# Reading the interface between a minibinder and an asparaginase

Our target is an asparaginase from Sulfurospirillum sp., possibly just one domain of it.

Target sequence: MGVALIEILITGGTIAKSYDEISGELIFDEEHLKKMILQSRVNFKPKITKLFLKDSLDMDEDDRQMIYEAVNSSSSKKIIILHGTDTMVQTASKLSTITGKRIILTGAMIPYAFKNSDALFNLGSAFGAIGTNESGVFILMNGTTFKWDEVKKDKKLGEFVKKI

Starting 73-residue binder: EVTVEQLIRYIQKQIEKGEKGKRALGELAFIVTAYDEEEIDEVIRFLEERIKNPYARKMLKDARENVEIQANR

Backbone model:
Amino acid sequence: MGVALIEILITGGTIAKSYDEISGELIFDEEHLKKMILQSRVNFKPKITKLFLKDSLDMDEDDRQMIYEAVNSSSSKKIIILHGTDTMVQTASKLSTITGKRIILTGAMIPYAFKNSDALFNLGSAFGAIGTNESGVFILMNGTTFKWDEVKKDKKLGEFVKKI
Amino acid sequence: EVTVEQLIRYIQKQIEKGEKGKRALGELAFIVTAYDEEEIDEVIRFLEERIKNPYARKMLKDARENVEIQANR
């Protein structure tokens, strides 16, 4: 039995942003995201692939197709996707036709640089949750692993909640 | 760690963007709730005195509501 290879696909979203003190802006910072992953002291080496760096509201269907192709062609059976929260369910729906893989989408509502961010918590939760053998597409936010078709983002709360 | 002053500067820059900053302003209602209760009150009060932009004022209203929701959990 080989060690299951985990691939992390970076697509952007708040989890991939840092605060630039010079400009006073939030900017995409792949290096910051990689440092967050490395500081977690994981005892295996995930494959980390940057596809692009976009807010999920700026993604089009070509972007989602790129994610689909990256997941489908990956040699890994276990995929974590770092994604903006606004259209995360839409991307998860597109991936739902892929079989034989465990796919977890996660992100952040609050940038890591801001006080009490959820970014590191969600990343750590995804590393813990990816280890099981259940195939399918899941969204991990707010301390819960949701099946992709049983969750929505509550816009008022800024939280992911079970669909009624 | 982003300070209250830096957060205010960030908000002001989103207001200056007009339509392009509207999305970020809508999300700031949640970012503000990441600060301690005293800091949240300070930030909201400081911004209410300085900001006339209707989208930014909606963000502040939403932030106050989210603080109340969190306090009641």
């Amino acid at each position: 039995m080989g060690v299951a290879l985990i691939e992390i696909l970076i697509t952007g979203g708040t989890i991939a942003k840092s605060y630039d003190e010079i400009s006073g802006e939030l900017i995409f910072d792949e290096e910051h995201l990689k440092k967050m992953i490395l500081q977690s002291r994981v005892n295996f080496k995930p494959k980390i692939t940057k596809l692009f760096l976009k807010d999920s509201l700026d993604m089009d269907e070509d972007d989602r197709q790129m994610i689909y192709e990256a997941v489908n062609s990956s040699s890994s059976k276990k995929i974590i996707i770092l994604h903006g929260t606004d259209t995360m369910v839409q991307t998860a729906s597109k991936l739902s036709t892929i079989t034989g893989k465990r796919i977890i989408l996660t992100g952040a509502m609050i940038p890591y640089a801001f006080k009490n961010s959820d970014a590191l918590f969600n990343l750590g939760s995804a590393f813990g949750a990816i280890g099981t053998n259940e195939s399918g597409v899941f969204i991990l936010m707010n301390g819960t692993t949701f099946k992709w078709d049983e969750v929505k983002k509550d816009k008022k709360l800024g939280e992911f909640v079970k669909k009624i | 760690e982003v300070t209250v002053e830096q957060l205010i500067r960030y908000i002001q820059k989103q207001i200056e963007k007009g339509e392009k900053g509207k999305r970020a302003l809508g999300e700031l209602a949640f970012i503000v709730t990441a600060y301690d209760e005293e800091e949240i009150d300070e930030v909201i009060r400081f911004l209410e005195e300085r900001i006339k932009n209707p989208y930014a004022r909606k963000m502040l209203k939403d932030a106050r509501e989210n603080v109340e929701i969190q306090a009641n959990r």

Every structure and every effect on binding described here comes from computation, not experiment.

The binder's first helix lies along target residues Y19 to L26. Its second helix sets F30 and I31 against a largely nonpolar patch that includes the target's M109, P111 and F114. Salt bridges to the target's E25, D55, D58, K115, K156 and E159 surround these contacts. Each variant is compared with the parent sequence, the best design up to that point.

## 1. E27A

Q: Binder E27, in helix 2, sits near the like-charged D86 of the target. Which is predicted to bind more tightly, the E27A variant or the parent sequence?

A: The parent sequence, which we keep. Alanine removes the apparent repulsion but makes no lasting contact of its own. The contacts do not explain the loss.

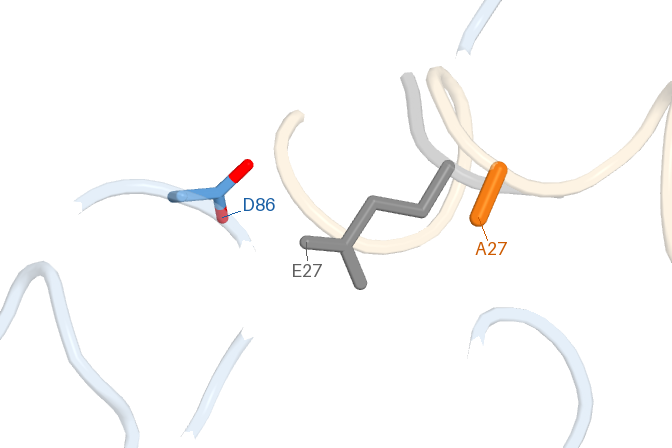
E27A near target D86, with the old side chain gray, the new one orange and target residues blue. Each close-up shows one of several predicted models, with close polar atoms joined by dashes; the text follows the consensus of the predictions, so the two can differ.

## 2. E1T, K13P and E27M

Q: Binder E1 touches target K115, K13 hydrogen-bonds to the S23 backbone and lies along S23 to E25, and E27 is near D86. Do E1T, K13P and E27M together impair predicted binding?

A: Yes, and we drop them. T1 still touches target K115 and M27 reaches I110 and P111, but P13 loses the lysine's contacts. Proline may also distort helix 1, although no single substitution can be blamed.

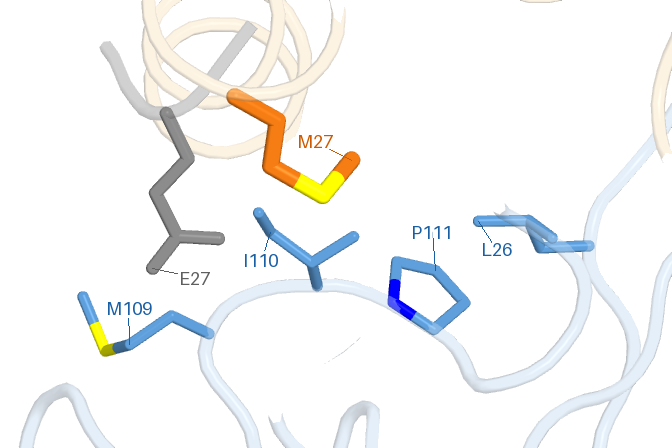
E27M with target L26, M109, I110 and P111, the old binder overlaid on the new pose.

## 3. D36E

Q: Binder D36, in a loop, forms a salt bridge with target K115. What is the net effect of D36E on predicted binding?

A: A gain, so this becomes the parent sequence. Curiously, E36 gives up the bridge and only grazes target K115 and N116. Elsewhere, binder R9 meets target G24 and binder N66 meets L157, so the benefit may come from a small shift in seating.

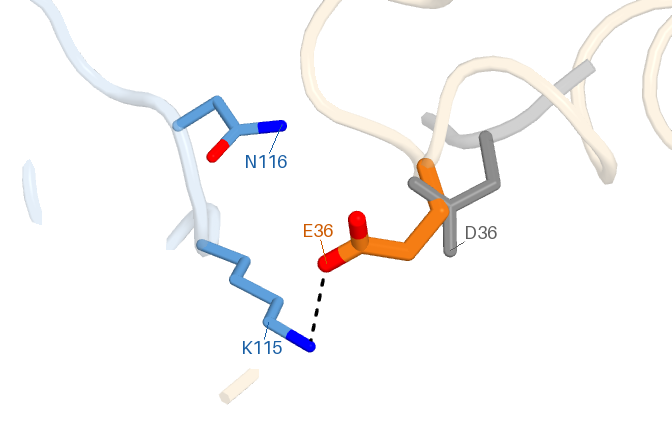
D36E beside target K115 and N116.

## 4. L7Y, K13R and F30G

Q: Binder L7 touches target F114, K13 holds the S23 to E25 stretch, and F30 rests against M109, L157 and G158. Do L7Y, K13R and F30G weaken or strengthen the modelled association?

A: They weaken it greatly and are discarded. Y7 still touches target F114 and R13 keeps the bond to S23, but G30 merely brushes I110, and binder R9 loses its backbone bonds to E21 and I22. Removing the large side chain at 30 is a plausible cause, though it is not isolated here.

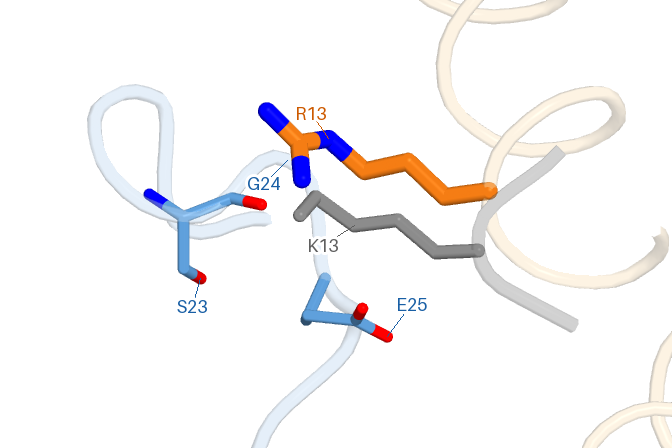
K13R alongside target S23, G24 and E25.

## 5. L7F

Q: Binder L7, in helix 1, leans on target F114. Is tighter binding expected from L7F or from the parent sequence?

A: Neither; they look about equivalent, and leucine stays. F7 meets the same target residue, so the aromatic ring seems to offer little that leucine does not.

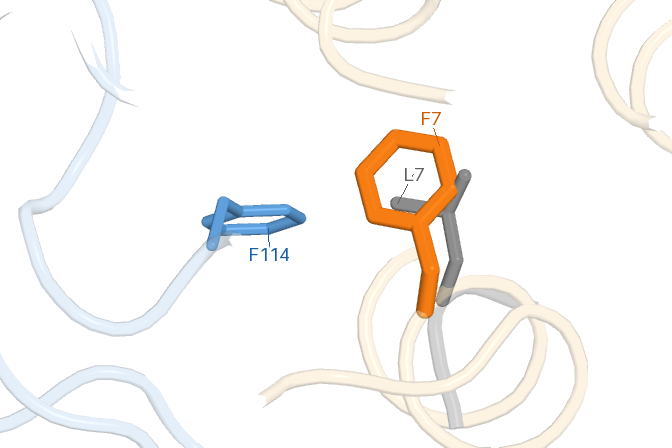
L7F next to target F114.

## 6. F30E

Q: Binder F30, in helix 2, covers target M109, L157 and G158. Does F30E impair computed binding?

A: Yes, severely, so F30 stays. E30 touches target I110 and makes a backbone hydrogen bond with N116, but loses the ring's contacts. A carboxylate is costly to strip of water and probably suits this greasy surface poorly.

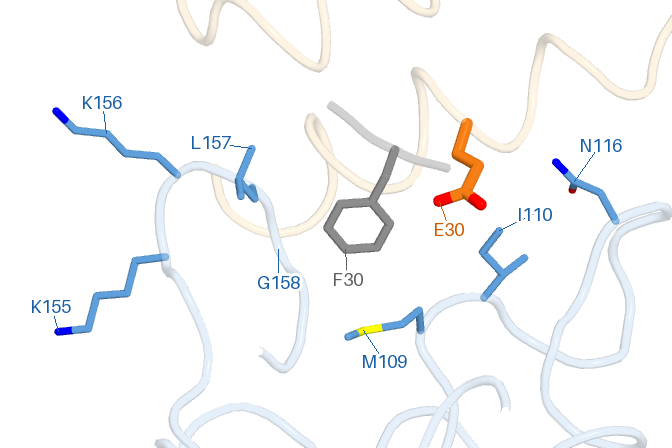
F30E among target M109, I110, N116 and K155 to G158.

## 7. Q14R

Q: Binder Q14, in helix 1, hydrogen-bonds to target E25. What net change in binding is predicted for Q14R?

A: A large loss, and we keep Q14. We might expect a new salt bridge, yet R14 finds no stable partner, and binder K13 also loses touch with target E25. Glutamine's reach probably fits here, and opposite charge alone is no replacement.

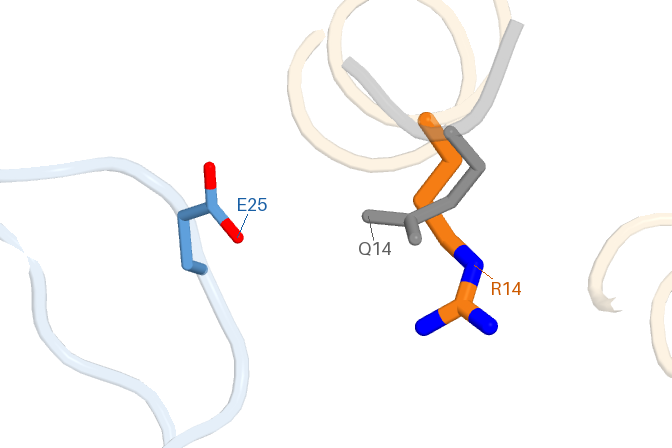
Q14R near target E25.

## 8. R23H

Q: Binder R23, in helix 2, forms salt bridges with target D55 and D58 and touches L57. Is R23H expected to weaken or strengthen the association?

A: To weaken it, so the parent sequence stands. H23 still touches target L57 and hydrogen-bonds to D86, but both bridges go. In this setting, the shorter, mostly neutral histidine seems unable to make up for them.

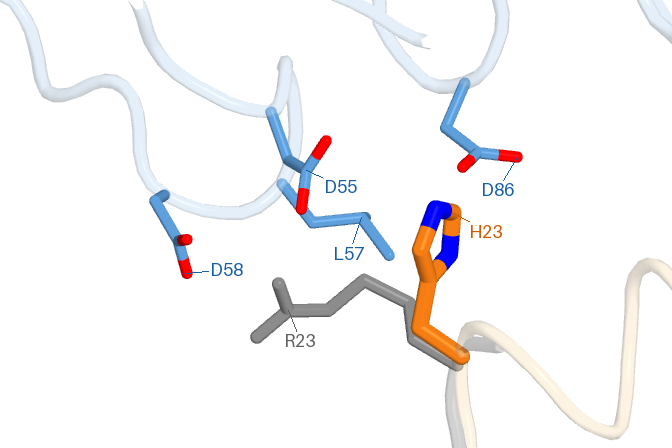
R23H with target D55, L57, D58 and D86.

## 9. I31R

Q: Binder I31, in helix 2, sits against target F114. Which should bind more tightly by prediction, I31R or the parent sequence?

A: The parent sequence, by far, and it stays. The variant cannot be placed reliably, so we have no new contacts to read. Pushing a charge into a nonpolar patch is the likely problem.

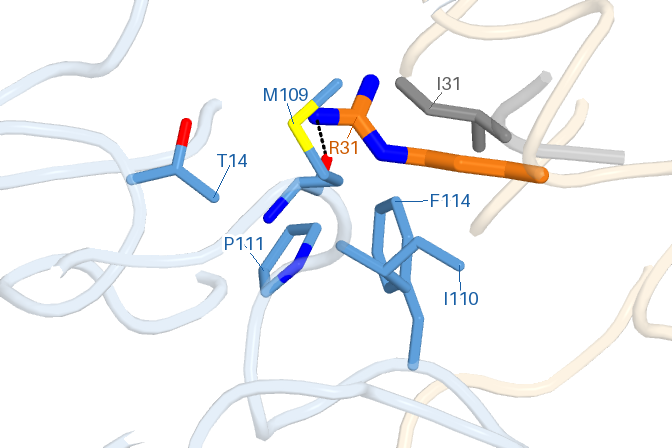
I31R with target T14, M109, I110, P111 and F114.

## 10. K17F, E36K and I69Q

Q: Binder K17 pairs with target E25, E36 grazes K115 and N116, and I69 touches L157. Do K17F, E36K and I69Q impair modelled binding?

A: Yes, badly, and none is kept. No dependable pose emerges. Removing a salt bridge, putting a positive charge near target K115 and making a nonpolar contact polar could each contribute.

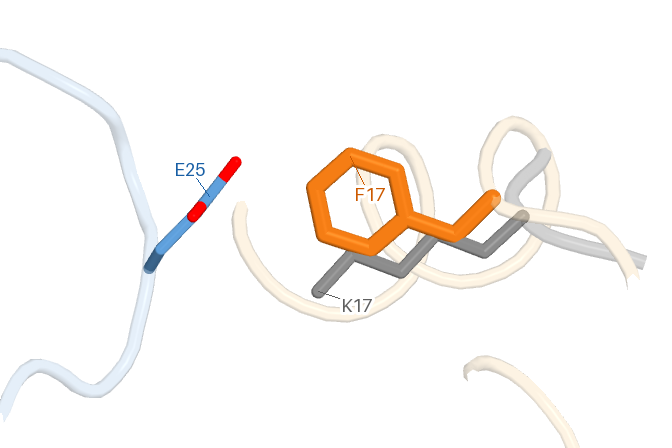
Binder K17F near target E25.

## 11. Q6P, F30M and T33I

Q: Binder Q6 touches target Y19, F30 covers M109, L157 and G158, and T33 has no regular partner. What is the predicted net effect of Q6P, F30M and T33I?

A: A large loss, so we move on without them. The binder's placement becomes uncertain. Proline could disrupt helix 1, which means this result cannot tell us whether methionine is tolerated at 30.

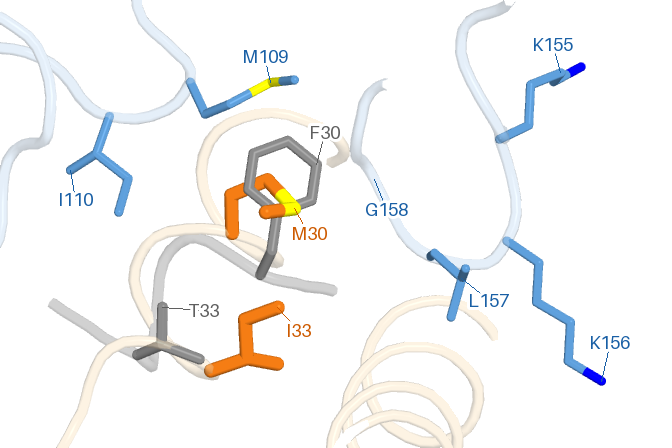
F30M and T33I with target M109, I110 and K155 to G158.

## 12. F30I

Q: Binder F30 again lies against target M109, L157 and G158. Does F30I weaken or strengthen the computed association?

A: Neither appreciably, and F30 remains. I30 keeps target L157 and G158 while losing M109, and binder I31 picks up P111. Set beside the glutamate result, this suggests that the position needs nonpolar bulk but not necessarily a ring.

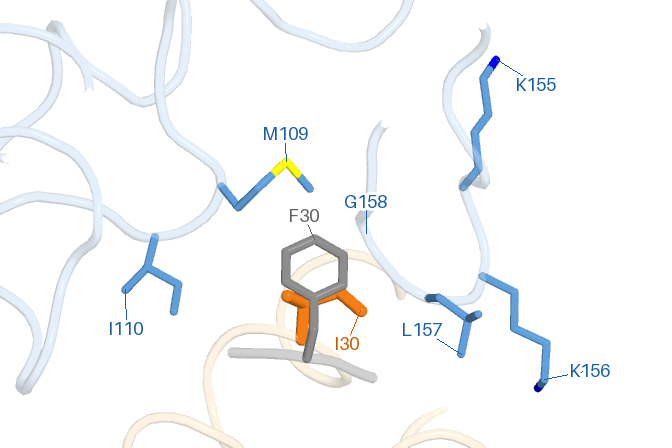
F30I with target M109, I110 and K155 to G158.

## 13. Y10R

Q: Binder Y10, in helix 1, lies over target E25 and L26. Does the prediction favor Y10R or the parent sequence for tighter binding?

A: The parent sequence, strongly, so we retain it. The variant yields no trustworthy pose. Despite the nearby acid, a nonpolar surface against target L26 may matter more here than a complementary charge.

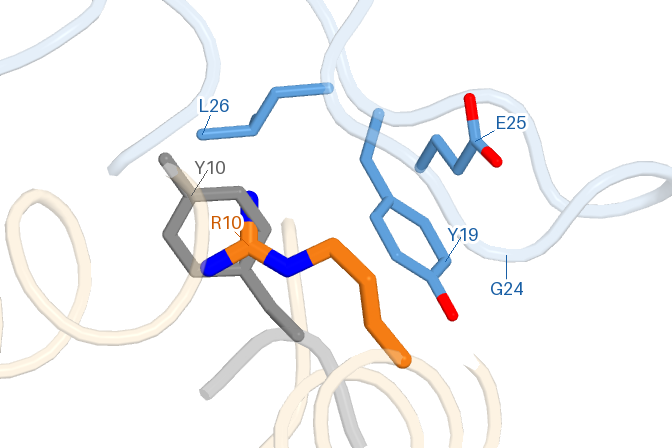
Y10R with target Y19, G24, E25 and L26.

## 14. E1I, Y10F and E27K

Q: Binder E1 touches target K115, Y10 covers E25 and L26, and E27 now grazes T14. Are E1I, Y10F and E27K predicted to impair binding?

A: Yes, greatly, and they are set aside. I1 and F10 keep their predecessors' partners, while K27 only skims target T14 and M109. Binder E65 and N66 lose their polar links to target K156, but the contacts do not reveal which substitution is responsible.

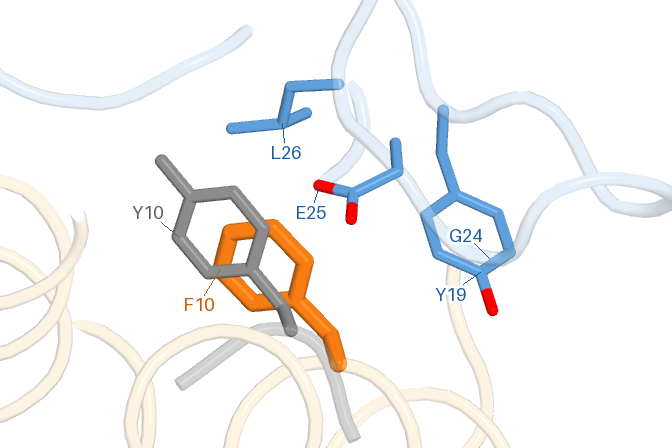
Y10F with target Y19, G24, E25 and L26.

## 15. Y10I, R23H and I31W

Q: Binder Y10 covers target E25 and L26, R23 bridges to D55 and D58 and touches L57, and I31 meets F114. What net effect on binding is computed for Y10I, R23H and I31W?

A: A large gain, and all three enter the parent sequence. W31 nestles among target T14, K17, L26, I110, P111 and F114 and hydrogen-bonds to the M109 backbone. I10 contacts target Y19 and L26, H23 hardly reaches D55 and L57, and binder E27 gains a salt bridge to target K17.

The broad indole ring is a tempting explanation, but these substitutions arrive together. R23H was unfavorable alone, so it may be a passenger.

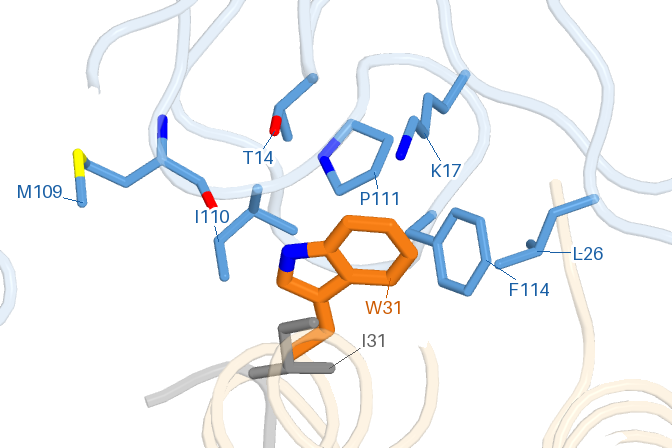
I31W among target T14, K17, L26, M109, I110, P111 and F114.

## 16. W31Y

Q: Binder W31 fills that pocket, from target T14 and K17 to F114, and bonds to the M109 backbone. Does W31Y weaken or strengthen the predicted association?

A: It weakens it sharply, so W31 stays. Y31 keeps target L26, I110, P111 and F114 but loses T14, K17 and the hydrogen bond. This single substitution suggests that tryptophan's size and ring NH matter beyond simply being aromatic.

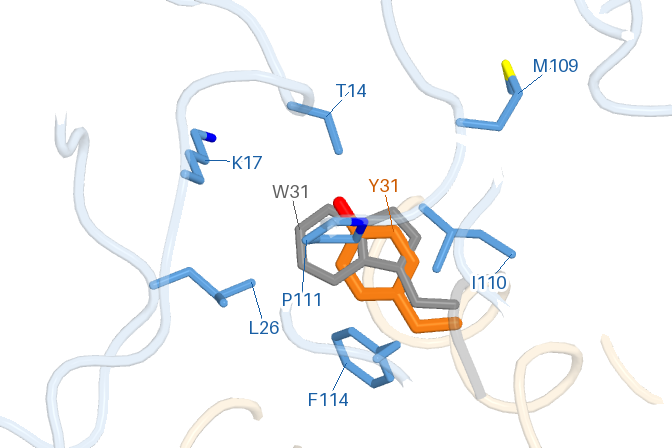
W31Y among target T14, K17, L26, M109, I110, P111 and F114.

## 17. K13E, E36R and E65K

Q: Binder K13 bonds to the target's S23 backbone and touches G24, E36 grazes K115 and N116, and E65 now has no steady partner. Which is expected to bind more tightly, the variant with K13E, E36R and E65K or the parent sequence?

A: The parent sequence, by a wide margin, and we keep it. E13 loses the hydrogen bond and faces target E25, R36 approaches K115, and K65 remains unpaired. Repulsion at both 13 and 36 is plausible, though we cannot divide the blame.

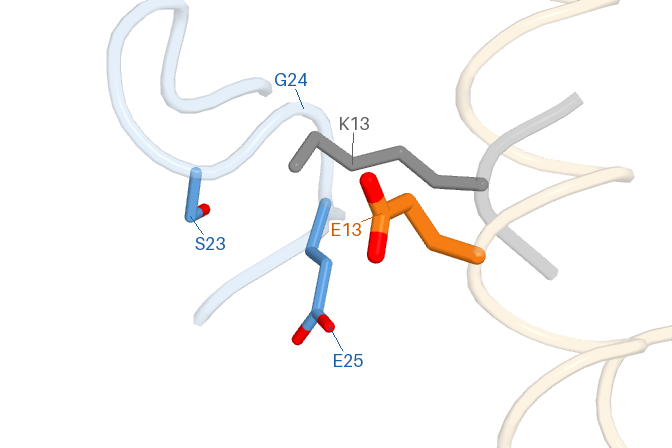
K13E alongside target S23, G24 and E25.

## What this target wants

The best design is variant 15, which carries Y10I, R23H, I31W and D36E. It has a confidently modelled interface and is predicted to bind far better than the starting design.

Final sequence: EVTVEQLIRIIQKQIEKGEKGKHALGELAFWVTAYEEEEIDEVIRFLEERIKNPYARKMLKDARENVEIQANR

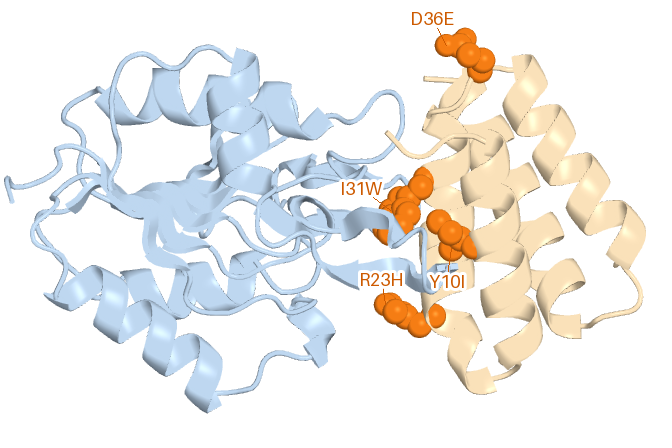
The whole final complex, with the target pale blue, the binder pale orange and the side chains that differ from the start as orange spheres.

The predictions favor a nonpolar core on the binder. Position 31 prefers tryptophan, which spans the pocket around target L26, I110, P111 and F114 and bonds to the M109 backbone. Position 30 wants nonpolar bulk, with phenylalanine and isoleucine about equal where compared. Position 10 appears to want a side chain that can cover target L26, as isoleucine does.

Around that core, the predictions favor well-placed polar groups, especially binder Q14 for target E25. The best design also pairs binder K13 with the S23 backbone, binder K17 with E25, binder E27 with target K17, binder E39 with K115 and binder R73 with E159. Glutamate is preferred to aspartate at binder position 36.

The predictions argue against arginine at binder positions 10, 14 and 31, glutamate at 30, alanine at 27 and shrinking W31 to tyrosine. More tentatively, since these came only in combinations, they argue against glycine at 30, proline in helix 1 and like charges facing target E25 or K115.